Fitting a minibinder to a ubiquitin-like domain

A phenylalanine sits on a loop of our target, a ubiquitin-like domain-containing protein from Fagales, and offers its ring to a three-helix minibinder. All structures here are computed, and each outcome reflects how a structure prediction model rates the interface, with nothing measured.

Target: MVLFKITGGELKPEIEMPPSATILKLKEKIYELLKVEVGRQTLMFGHILMENDRIIDSYFFPQFIMLSLTVTPLLGQPKVNISLKSIDKVENIRIRETQKVAELREKISRRWGIPIKQITLFRLSEEMDDNLLLSAYYISQDSEIEVQIQIDPR

Starting binder: QAEELLEQFLQILRRMRELRRKPGGDEEEMLEYQEMFIEYIDRAKEKGLYKEFRKAFKAVLAQ

Here is the predicted structure of the unmutated complex.
Amino acid sequence: MVLFKITGGELKPEIEMPPSATILKLKEKIYELLKVEVGRQTLMFGHILMENDRIIDSYFFPQFIMLSLTVTPLLGQPKVNISLKSIDKVENIRIRETQKVAELREKISRRWGIPIKQITLFRLSEEMDDNLLLSAYYISQDSEIEVQIQIDPR
Amino acid sequence: QAEELLEQFLQILRRMRELRRKPGGDEEEMLEYQEMFIEYIDRAKEKGLYKEFRKAFKAVLAQ
């Protein structure tokens, strides 16, 4: 098994693959985890471009390596549908991948009638930074964002 | 020479495997060794040693 740590964004997921698998299969696993379409994924081992039809074992991969992931922007920067999950509900909304996390928190605050400072956003269990773009957290079509609401004590 | 280059390549490989095992492993240090590792693969290709390096690499991974 080869353990890949995916870098290039704020999330750094680890994925195990058999050496007999193709790079395409690795990209399919990344899609399963992050919901970033395979065709938008570019994987690099340093300066070496990972080719979809090559077998993992054809590269000089130690049992653990880091690959950088670059995601090709969507043409025209359309809105995509994402799921907001809180303890009470799941709501689908439309956003652009290029929006800041702060803009999403503001949208949730207005839609749910909750003060913005009570809202914390998580992507795959990692707290999202207001100053970063949603794309830094691999937010794309059908991504899930956990919304945690901290109600003021009274 | 070629033997020395291969020995250095394998030393880098062993260090990368050790870094993976350390608690709180240093991502930056791992990236530095990974860059050196790739550089030695490039040098092996330039010197016609790719197959020799690959054989030695596979032997280390089989341990």
């Amino acid at each position: 098994m080869v353990l890949f740590k995916i870098t290039g964004g704020e999330l750094k997921p680890e994925i195990e693959m058999p050496p007999s698998a193709t790079i395409l299969k690795l990209k399919e696993k990344i899609y399963e985890l992050l919901k970033v379409e395979v065709g938008r994924q570019t994987l690099m081992f340093g300066h070496i471009l990972m080719e979809n039809d090559r077998i993992i074992d054809s590269y000089f991969f130690p049992q653990f390596i880091m690959l950088s992931l670059t995601v090709t922007p969507l043409l025209g920067q359309p809105k995509v549908n994402i799921s907001l999950k809180s303890i009470d509900k799941v709501e689908n909304i439309r956003i652009r991948e290029t929006q800041k996390v702060a803009e999403l928190r503001e949208k949730i605050s207005r839609r749910w009638g909750i003060p913005i400072k009570q809202i914390t956003l998580f992507r795959l269990s990692e707290e999202m930074d207001d100053n970063l773009l949603l794309s830094a957290y691999y937010i794309s079509q059908d991504s899930e964002i956990e919304v945690q609401i901290q109600i003021d004590p009274r | 020479q070629a033997e020395e280059l291969l020995e250095q390549f394998l030393q880098i490989l062993r260090r990368m495997r050790e870094l993976r095992r350390k608690p709180g492993g240093d991502e930056e240090e791992m990236l530095e060794y990974q860059e050196m590792f790739i550089e030695y693969i490039d040098r092996a290709k330039e010197k016609g040693l790719y197959k020799e390096f690959r054989k030695a690499f596979k032997a280390v991974l089989a341990q």

That ring is the target's Phe60. The site also takes in the target's Asp57 and Pro62 nearby, Phe45, His47 and Ile48 on another loop, and Phe64 and Met66 on a strand. Every change is made in the binder, and each mutant is built on and compared with the running best, initially the starting design.

How does R20L+E27D+I38T look for binding? Prediction: unremarkable, with binding about unchanged. The binder's Leu20 still meets target Phe64, Asp27 adds a salt bridge to target Lys5, and Thr38 adds a hydrogen bond to target His47. Other contacts lapse, including binder Met30 against target Phe64, so gains and losses may cancel. The starting design stays.

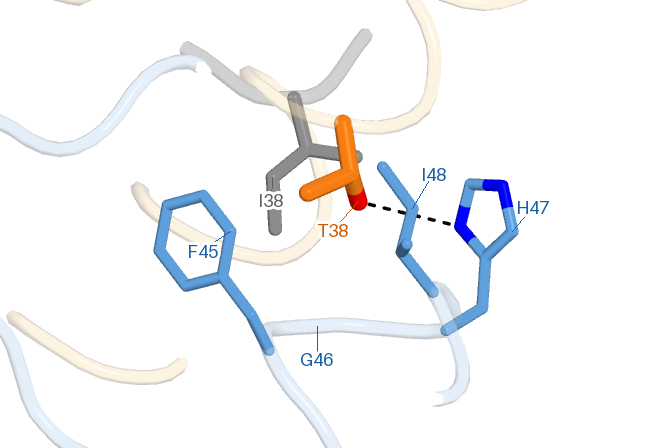
I38T beside target Phe45, His47 and Ile48, with the old side chain gray, the new one orange and target residues blue. Throughout, dashed lines are the polar contacts of just the one model drawn; the text goes by what most predictions agree on, which may be fewer bonds.

How does R17H+M30Y+F57R alter the way the binder recognises the target? Prediction: recognition worsens sharply. The model cannot place the binder reliably, leaving only the old contacts to read. Arg17 hydrogen-bonded to target Gln63, Met30 lay against target Phe64 and Met66, and Phe57 covered target Phe60, Phe61 and Pro62. A charge on that last, greasy patch is a plausible culprit.

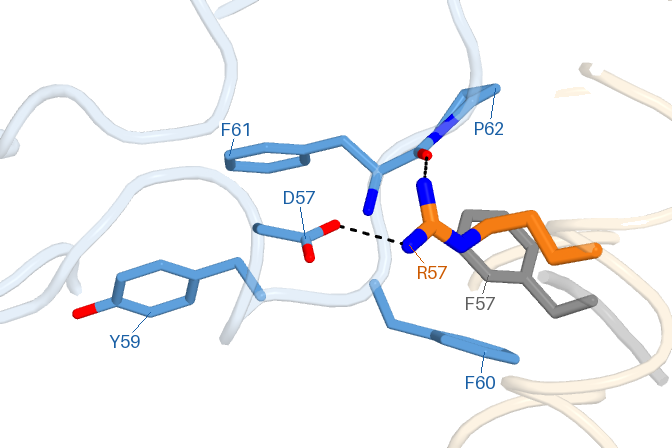
F57R with target Phe60, Phe61 and Pro62.

Would F9K+R54M+K58E make a stronger or a weaker candidate? Prediction: much weaker, it seems. No dependable arrangement emerges. The binder gives up Phe9, which touched target Phe60, along with Arg54 and Lys58, both salt-bridged to target Asp57. Glutamate might repel that aspartate, though the three effects cannot be separated.

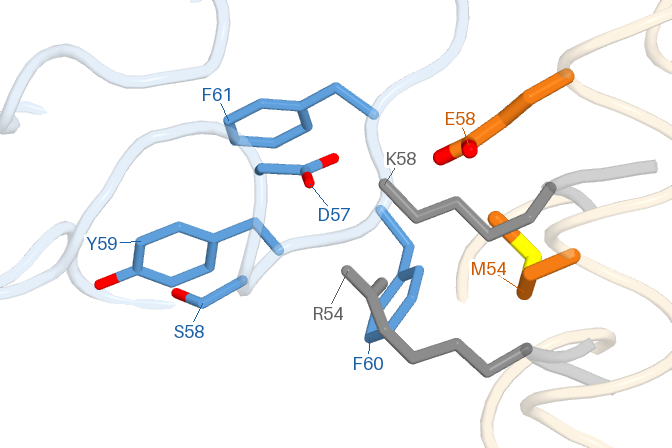
R54M+K58E near target Asp57, Ser58 and Phe60.

Would L31R+R54Q+F57L be a gain or a loss? Prediction: a large loss. Again the docking is uncertain. The binder's Leu31 rested on target Met66, a poor partner for a charge. Glutamine cannot reproduce Arg54's salt bridge, and leucine offers the target's Phe60 loop less surface than a ring does.

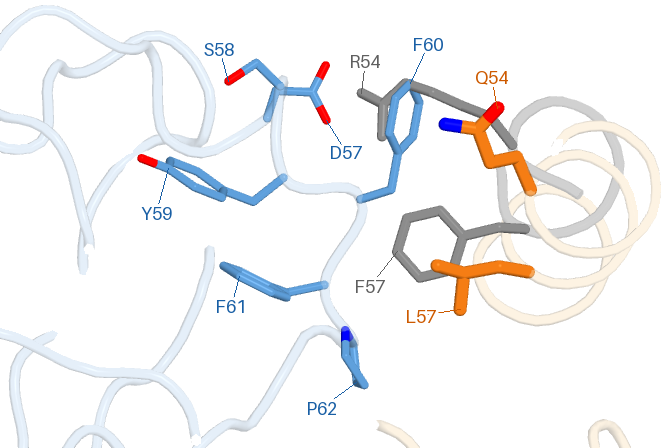
R54Q+F57L with target Asp57, Phe60, Phe61 and Pro62.

Should R20T+Y50M+F57I bind worse than the running best? Prediction: yes, worse. The binder's Thr20 keeps target Phe64 and Met50 keeps target Phe60. Ile57, however, reaches only Phe60, letting go of target Phe61 and Pro62, and binder Phe9 loses Phe60. Thinner coverage of this loop may explain the decline.

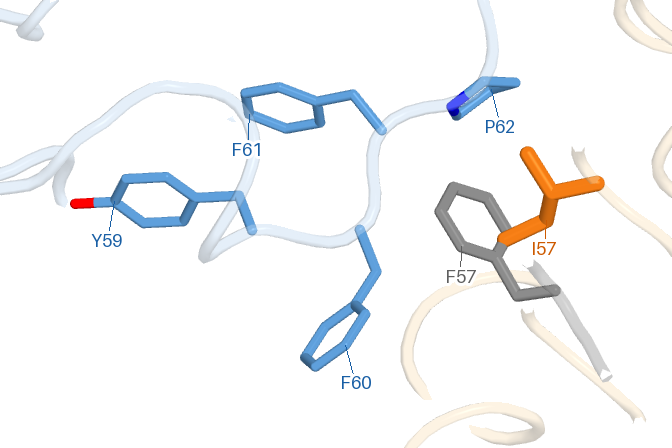
F57I against target Phe60, Phe61 and Pro62.

Does D42H+Y50K+F53W raise, lower or preserve binding? Prediction: it lowers it greatly. The complex is too uncertain to inspect. The binder's Asp42 had hydrogen-bonded to target His47, while Tyr50 and Phe53 bordered target Phe60. Tryptophan may crowd that space, but any of the changes could be responsible.

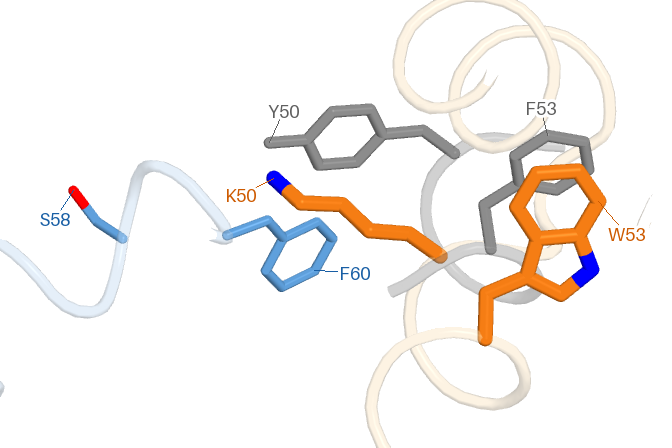
Y50K+F53W beside target Ser58 and Phe60.

What is the outlook for R20A+K22A+G25I? Prediction: promising, as binding improves. The binder's Ala20 still touches target Phe64, and Ile25 now reaches the same ring from a loop where glycine made no lasting contact. Position 22 stays off the interface, while binder Leu61 picks up target Pro62. Added hydrophobic cover is a likely reason for the gain. This mutant becomes the running best.

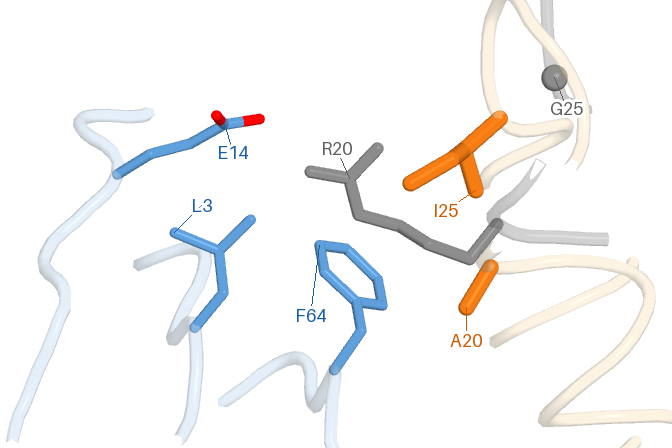
R20A+G25I near target Leu3, Glu14 and Phe64.

What does E27K+Q34E+Y50S do to recognition? Prediction: it deteriorates badly. The model finds no trustworthy fit. In the running best, Glu27 pairs with target Lys5, so lysine would bring like charges together. Gln34 lies against target Phe45, Ile65 and Met66 and hydrogen-bonds to Met66's backbone. Glutamate lacks its donor group, and serine at binder position 50 offers target Phe60 little surface.

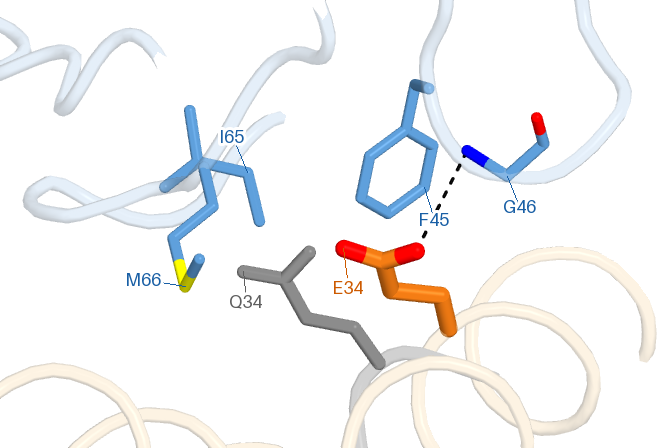
Q34E among target Phe45, Ile65 and Met66.

Is M16H+I25L+R54W a stronger or a weaker candidate? Prediction: neither; it seems equivalent. The binder's His16 settles on target Pro62, which methionine only grazed, and Leu25 keeps target Phe64. Trp54 gives up arginine's hydrogen bonds to the backbone of target Asp57 and Tyr59 but lies along Ser58, Tyr59 and Phe60. Broad contact may substitute for those bonds. The running best stands.

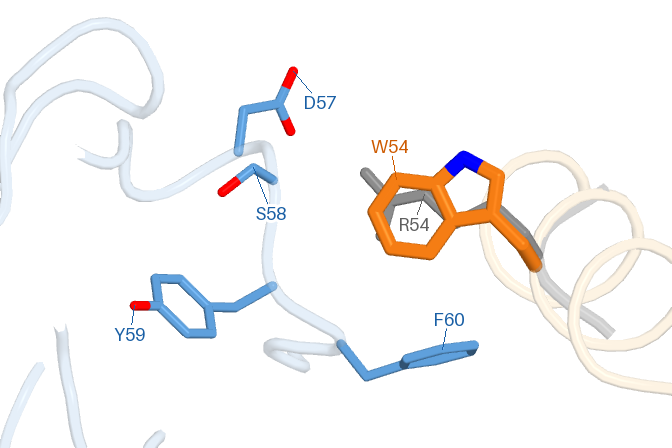
R54W along target Asp57, Ser58, Tyr59 and Phe60.

Is E27M+R54M+L61I a gain or a loss? Prediction: a heavy loss. The binder's Met27 stays against target Lys5 and Met66 without the salt bridge, and Ile61 leaves target Pro62. Met54 retains only target Phe60, offering neither arginine's backbone bonds nor tryptophan's breadth. These losses probably add up.

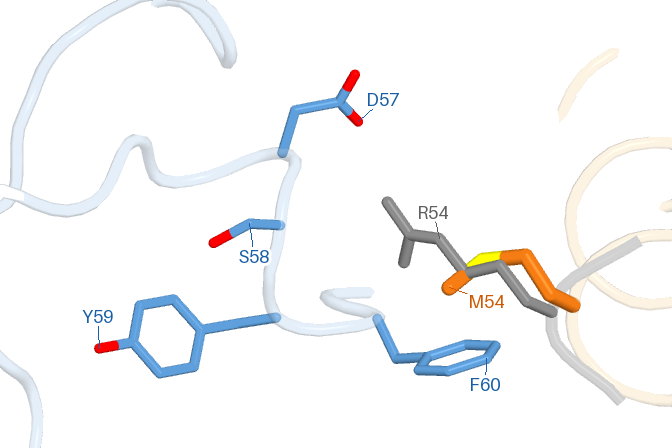
R54M with target Asp57, Ser58, Tyr59 and Phe60.

Should we expect E27F+F57L+L61P to bind worse than the running best? Prediction: yes, far worse. The binder's Phe27 touches target Lys5, Lys12 and Met66 but forms no salt bridge. Leu57 trades target Phe61 for Pro62, and Pro61, a likely helix breaker, loses Pro62. In the binder's first helix, Phe9 and Leu13 also come away from that target loop.

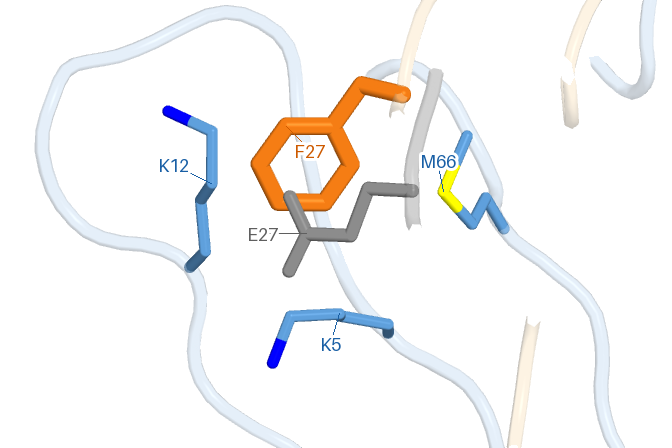
E27F with target Lys5, Lys12 and Met66.

Is binding raised, lowered or preserved by M30A+F37L+F53Y? Prediction: it is lowered. The binder's Ala30 keeps target Phe64 but falls short of Met66, and Leu37 only brushes target Phe60, where phenylalanine sat firmly. Tyr53 makes closer contact with Phe60, apparently too little to repay shrinking the other two side chains.

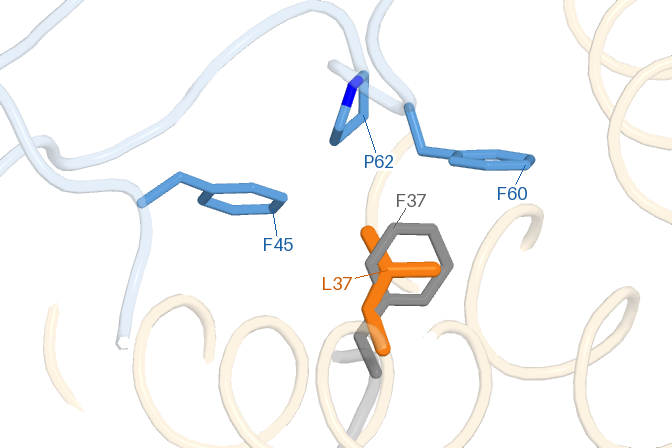
F37L facing target Phe45, Phe60 and Pro62.

How does E27Y+K47L+R54Y look? Prediction: promising, with better binding. The binder's Tyr27 gives up the salt bridge but spans target Lys5, Phe64 and Met66 and hydrogen-bonds to Glu14. Tyr54 keeps target Phe60 and the bond to Asp57's backbone, while position 47 remains out of contact. Tyrosine's ring and hydroxyl plausibly suit both partly polar edges. All three changes enter the running best.

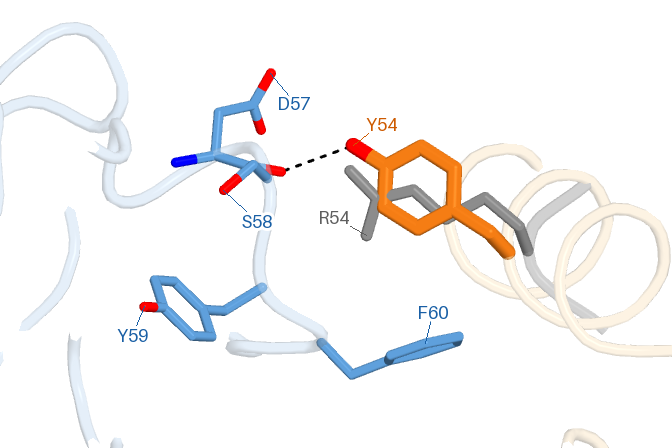
R54Y beside target Asp57, Ser58, Tyr59 and Phe60.

How does F9N+I25F+L61Y affect recognition? Prediction: it worsens greatly. The binder's Phe25 extends from target Phe64 to Lys5 and Met66, and Tyr61 adds target Gln63. Yet Asn9 abandons target Phe60, and binder Tyr27 loses target Phe64 and Glu14. New contacts at the margins seem unable to offset those losses.

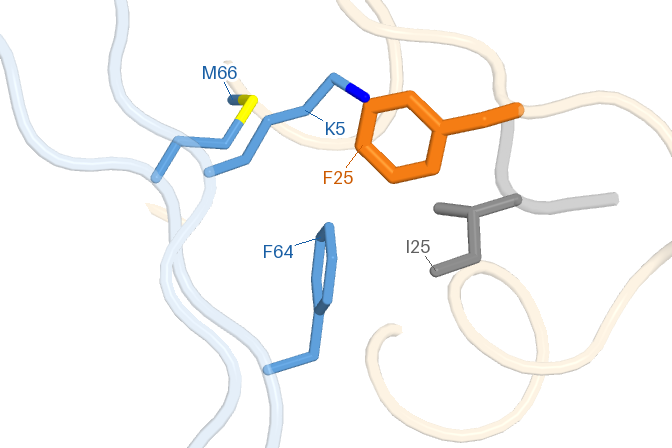
I25F with target Lys5, Phe64 and Met66.

Would R17Q+Y50E+Y54H be a stronger or a weaker candidate? Prediction: about equivalent. The binder's Gln17 drops a marginal contact with target Gln63, and Glu50 still leans on target Phe60, presumably through its carbon stem. His54 also keeps Phe60 and hydrogen-bonds to the backbone of target Asp57 and Tyr59. Binder Tyr27 loses its bond to target Glu14. The running best is retained.

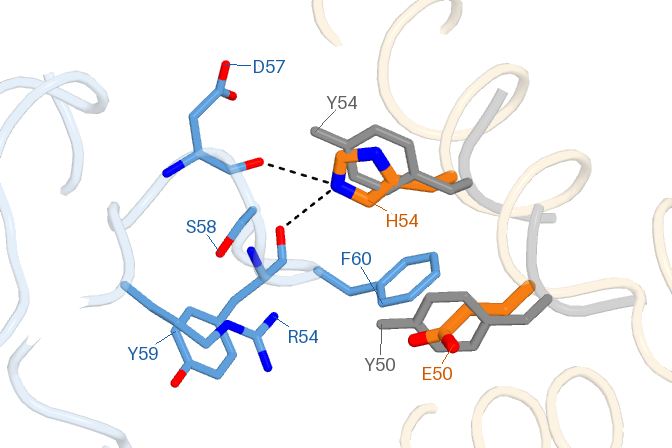
Y54H+Y50E near the target's Arg54, Asp57, Tyr59 and Phe60.

Would R17Q+L19I+Y50E be a gain or a loss? Prediction: a gain. The binder's Gln17 and Ile19 make no lasting target contact, Glu50 stays on target Phe60, and Ile38 gains target His47. Tyr27's bond to target Glu14 lapses again, so it appears dispensable. Compared with the previous mutant, the advantage lies in keeping Tyr54, adding Ile19, or both, though the contacts hardly explain it. This becomes the running best.

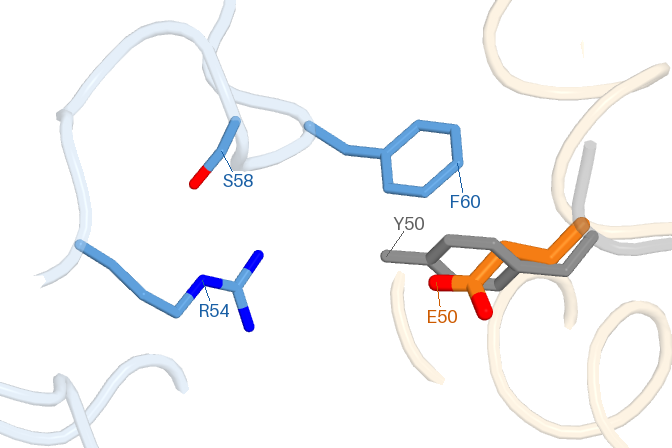
Y50E with the target's Arg54, Ser58 and Phe60.

Should F9L+Y54W+F57Y bind worse than the running best? Prediction: yes, much worse. The binder has no reliable placement. All three original side chains touched target Phe60. Tryptophan at binder position 54 was tolerated in an earlier setting, so suspicion falls more on the smaller Leu9 or on Tyr57's hydroxyl entering a hydrophobic patch.

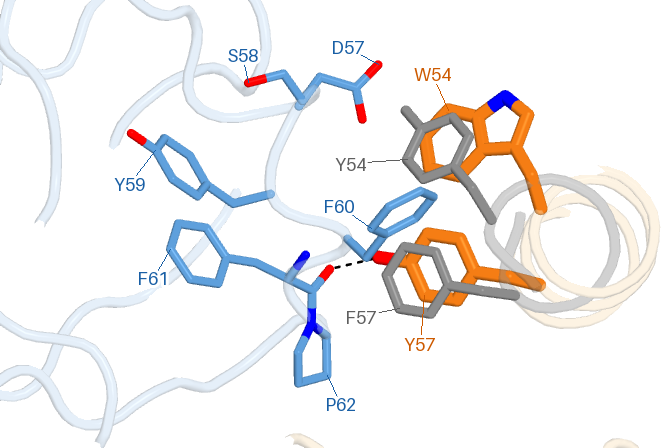
F57Y+Y54W around target Asp57, Phe60, Phe61 and Pro62.

The best design overall therefore comes from R17Q+L19I+Y50E, carrying R20A+K22A+G25I and E27Y+K47L+R54Y forward. It is predicted to bind far better than the start, with a confidently modelled interface.

Final binder: QAEELLEQFLQILRRMQEIARAPGIDYEEMLEYQEMFIEYIDRAKELGLEKEFYKAFKAVLAQ

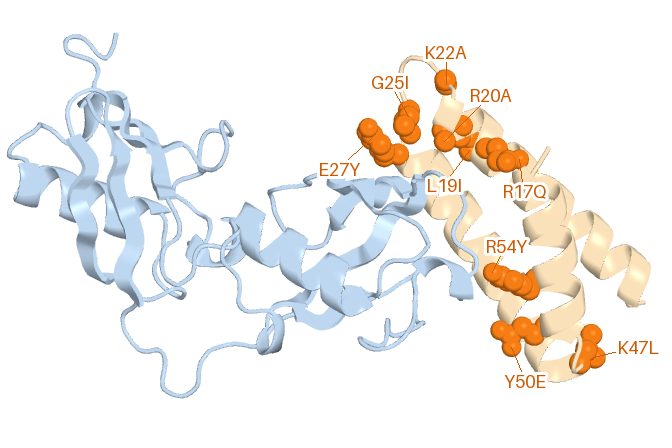
The whole final complex, with the target pale blue, the binder pale orange and side chains that differ from the start as orange spheres.

What, then, does this target want? The predictions favor a largely hydrophobic enclosure for its Phe60, built from binder Phe9, Phe37, Ile41, Phe53 and Phe57, with binder Leu13 and Leu61 on target Pro62. Every mutant replacing binder Phe9 or Phe57 fares worse, although always alongside other changes. At the rim, binder position 50 accepts glutamate, and position 54 does well with tyrosine, can accommodate arginine, histidine or sometimes tryptophan, and appears ill served by methionine or glutamine.

Over the target's Phe64 and Met66, the predictions favor binder Ala20, Ile25, Tyr27 and Met30. They also favor keeping binder Gln34 bonded to the Met66 backbone, Ile38 against target Phe45 and Ile48, Asp42 at target His47 and Lys58 at target Asp57. They weigh against shrinking or charging the central hydrophobic side chains, putting proline in the third helix, and setting like charges opposite the target's Lys5 or Asp57.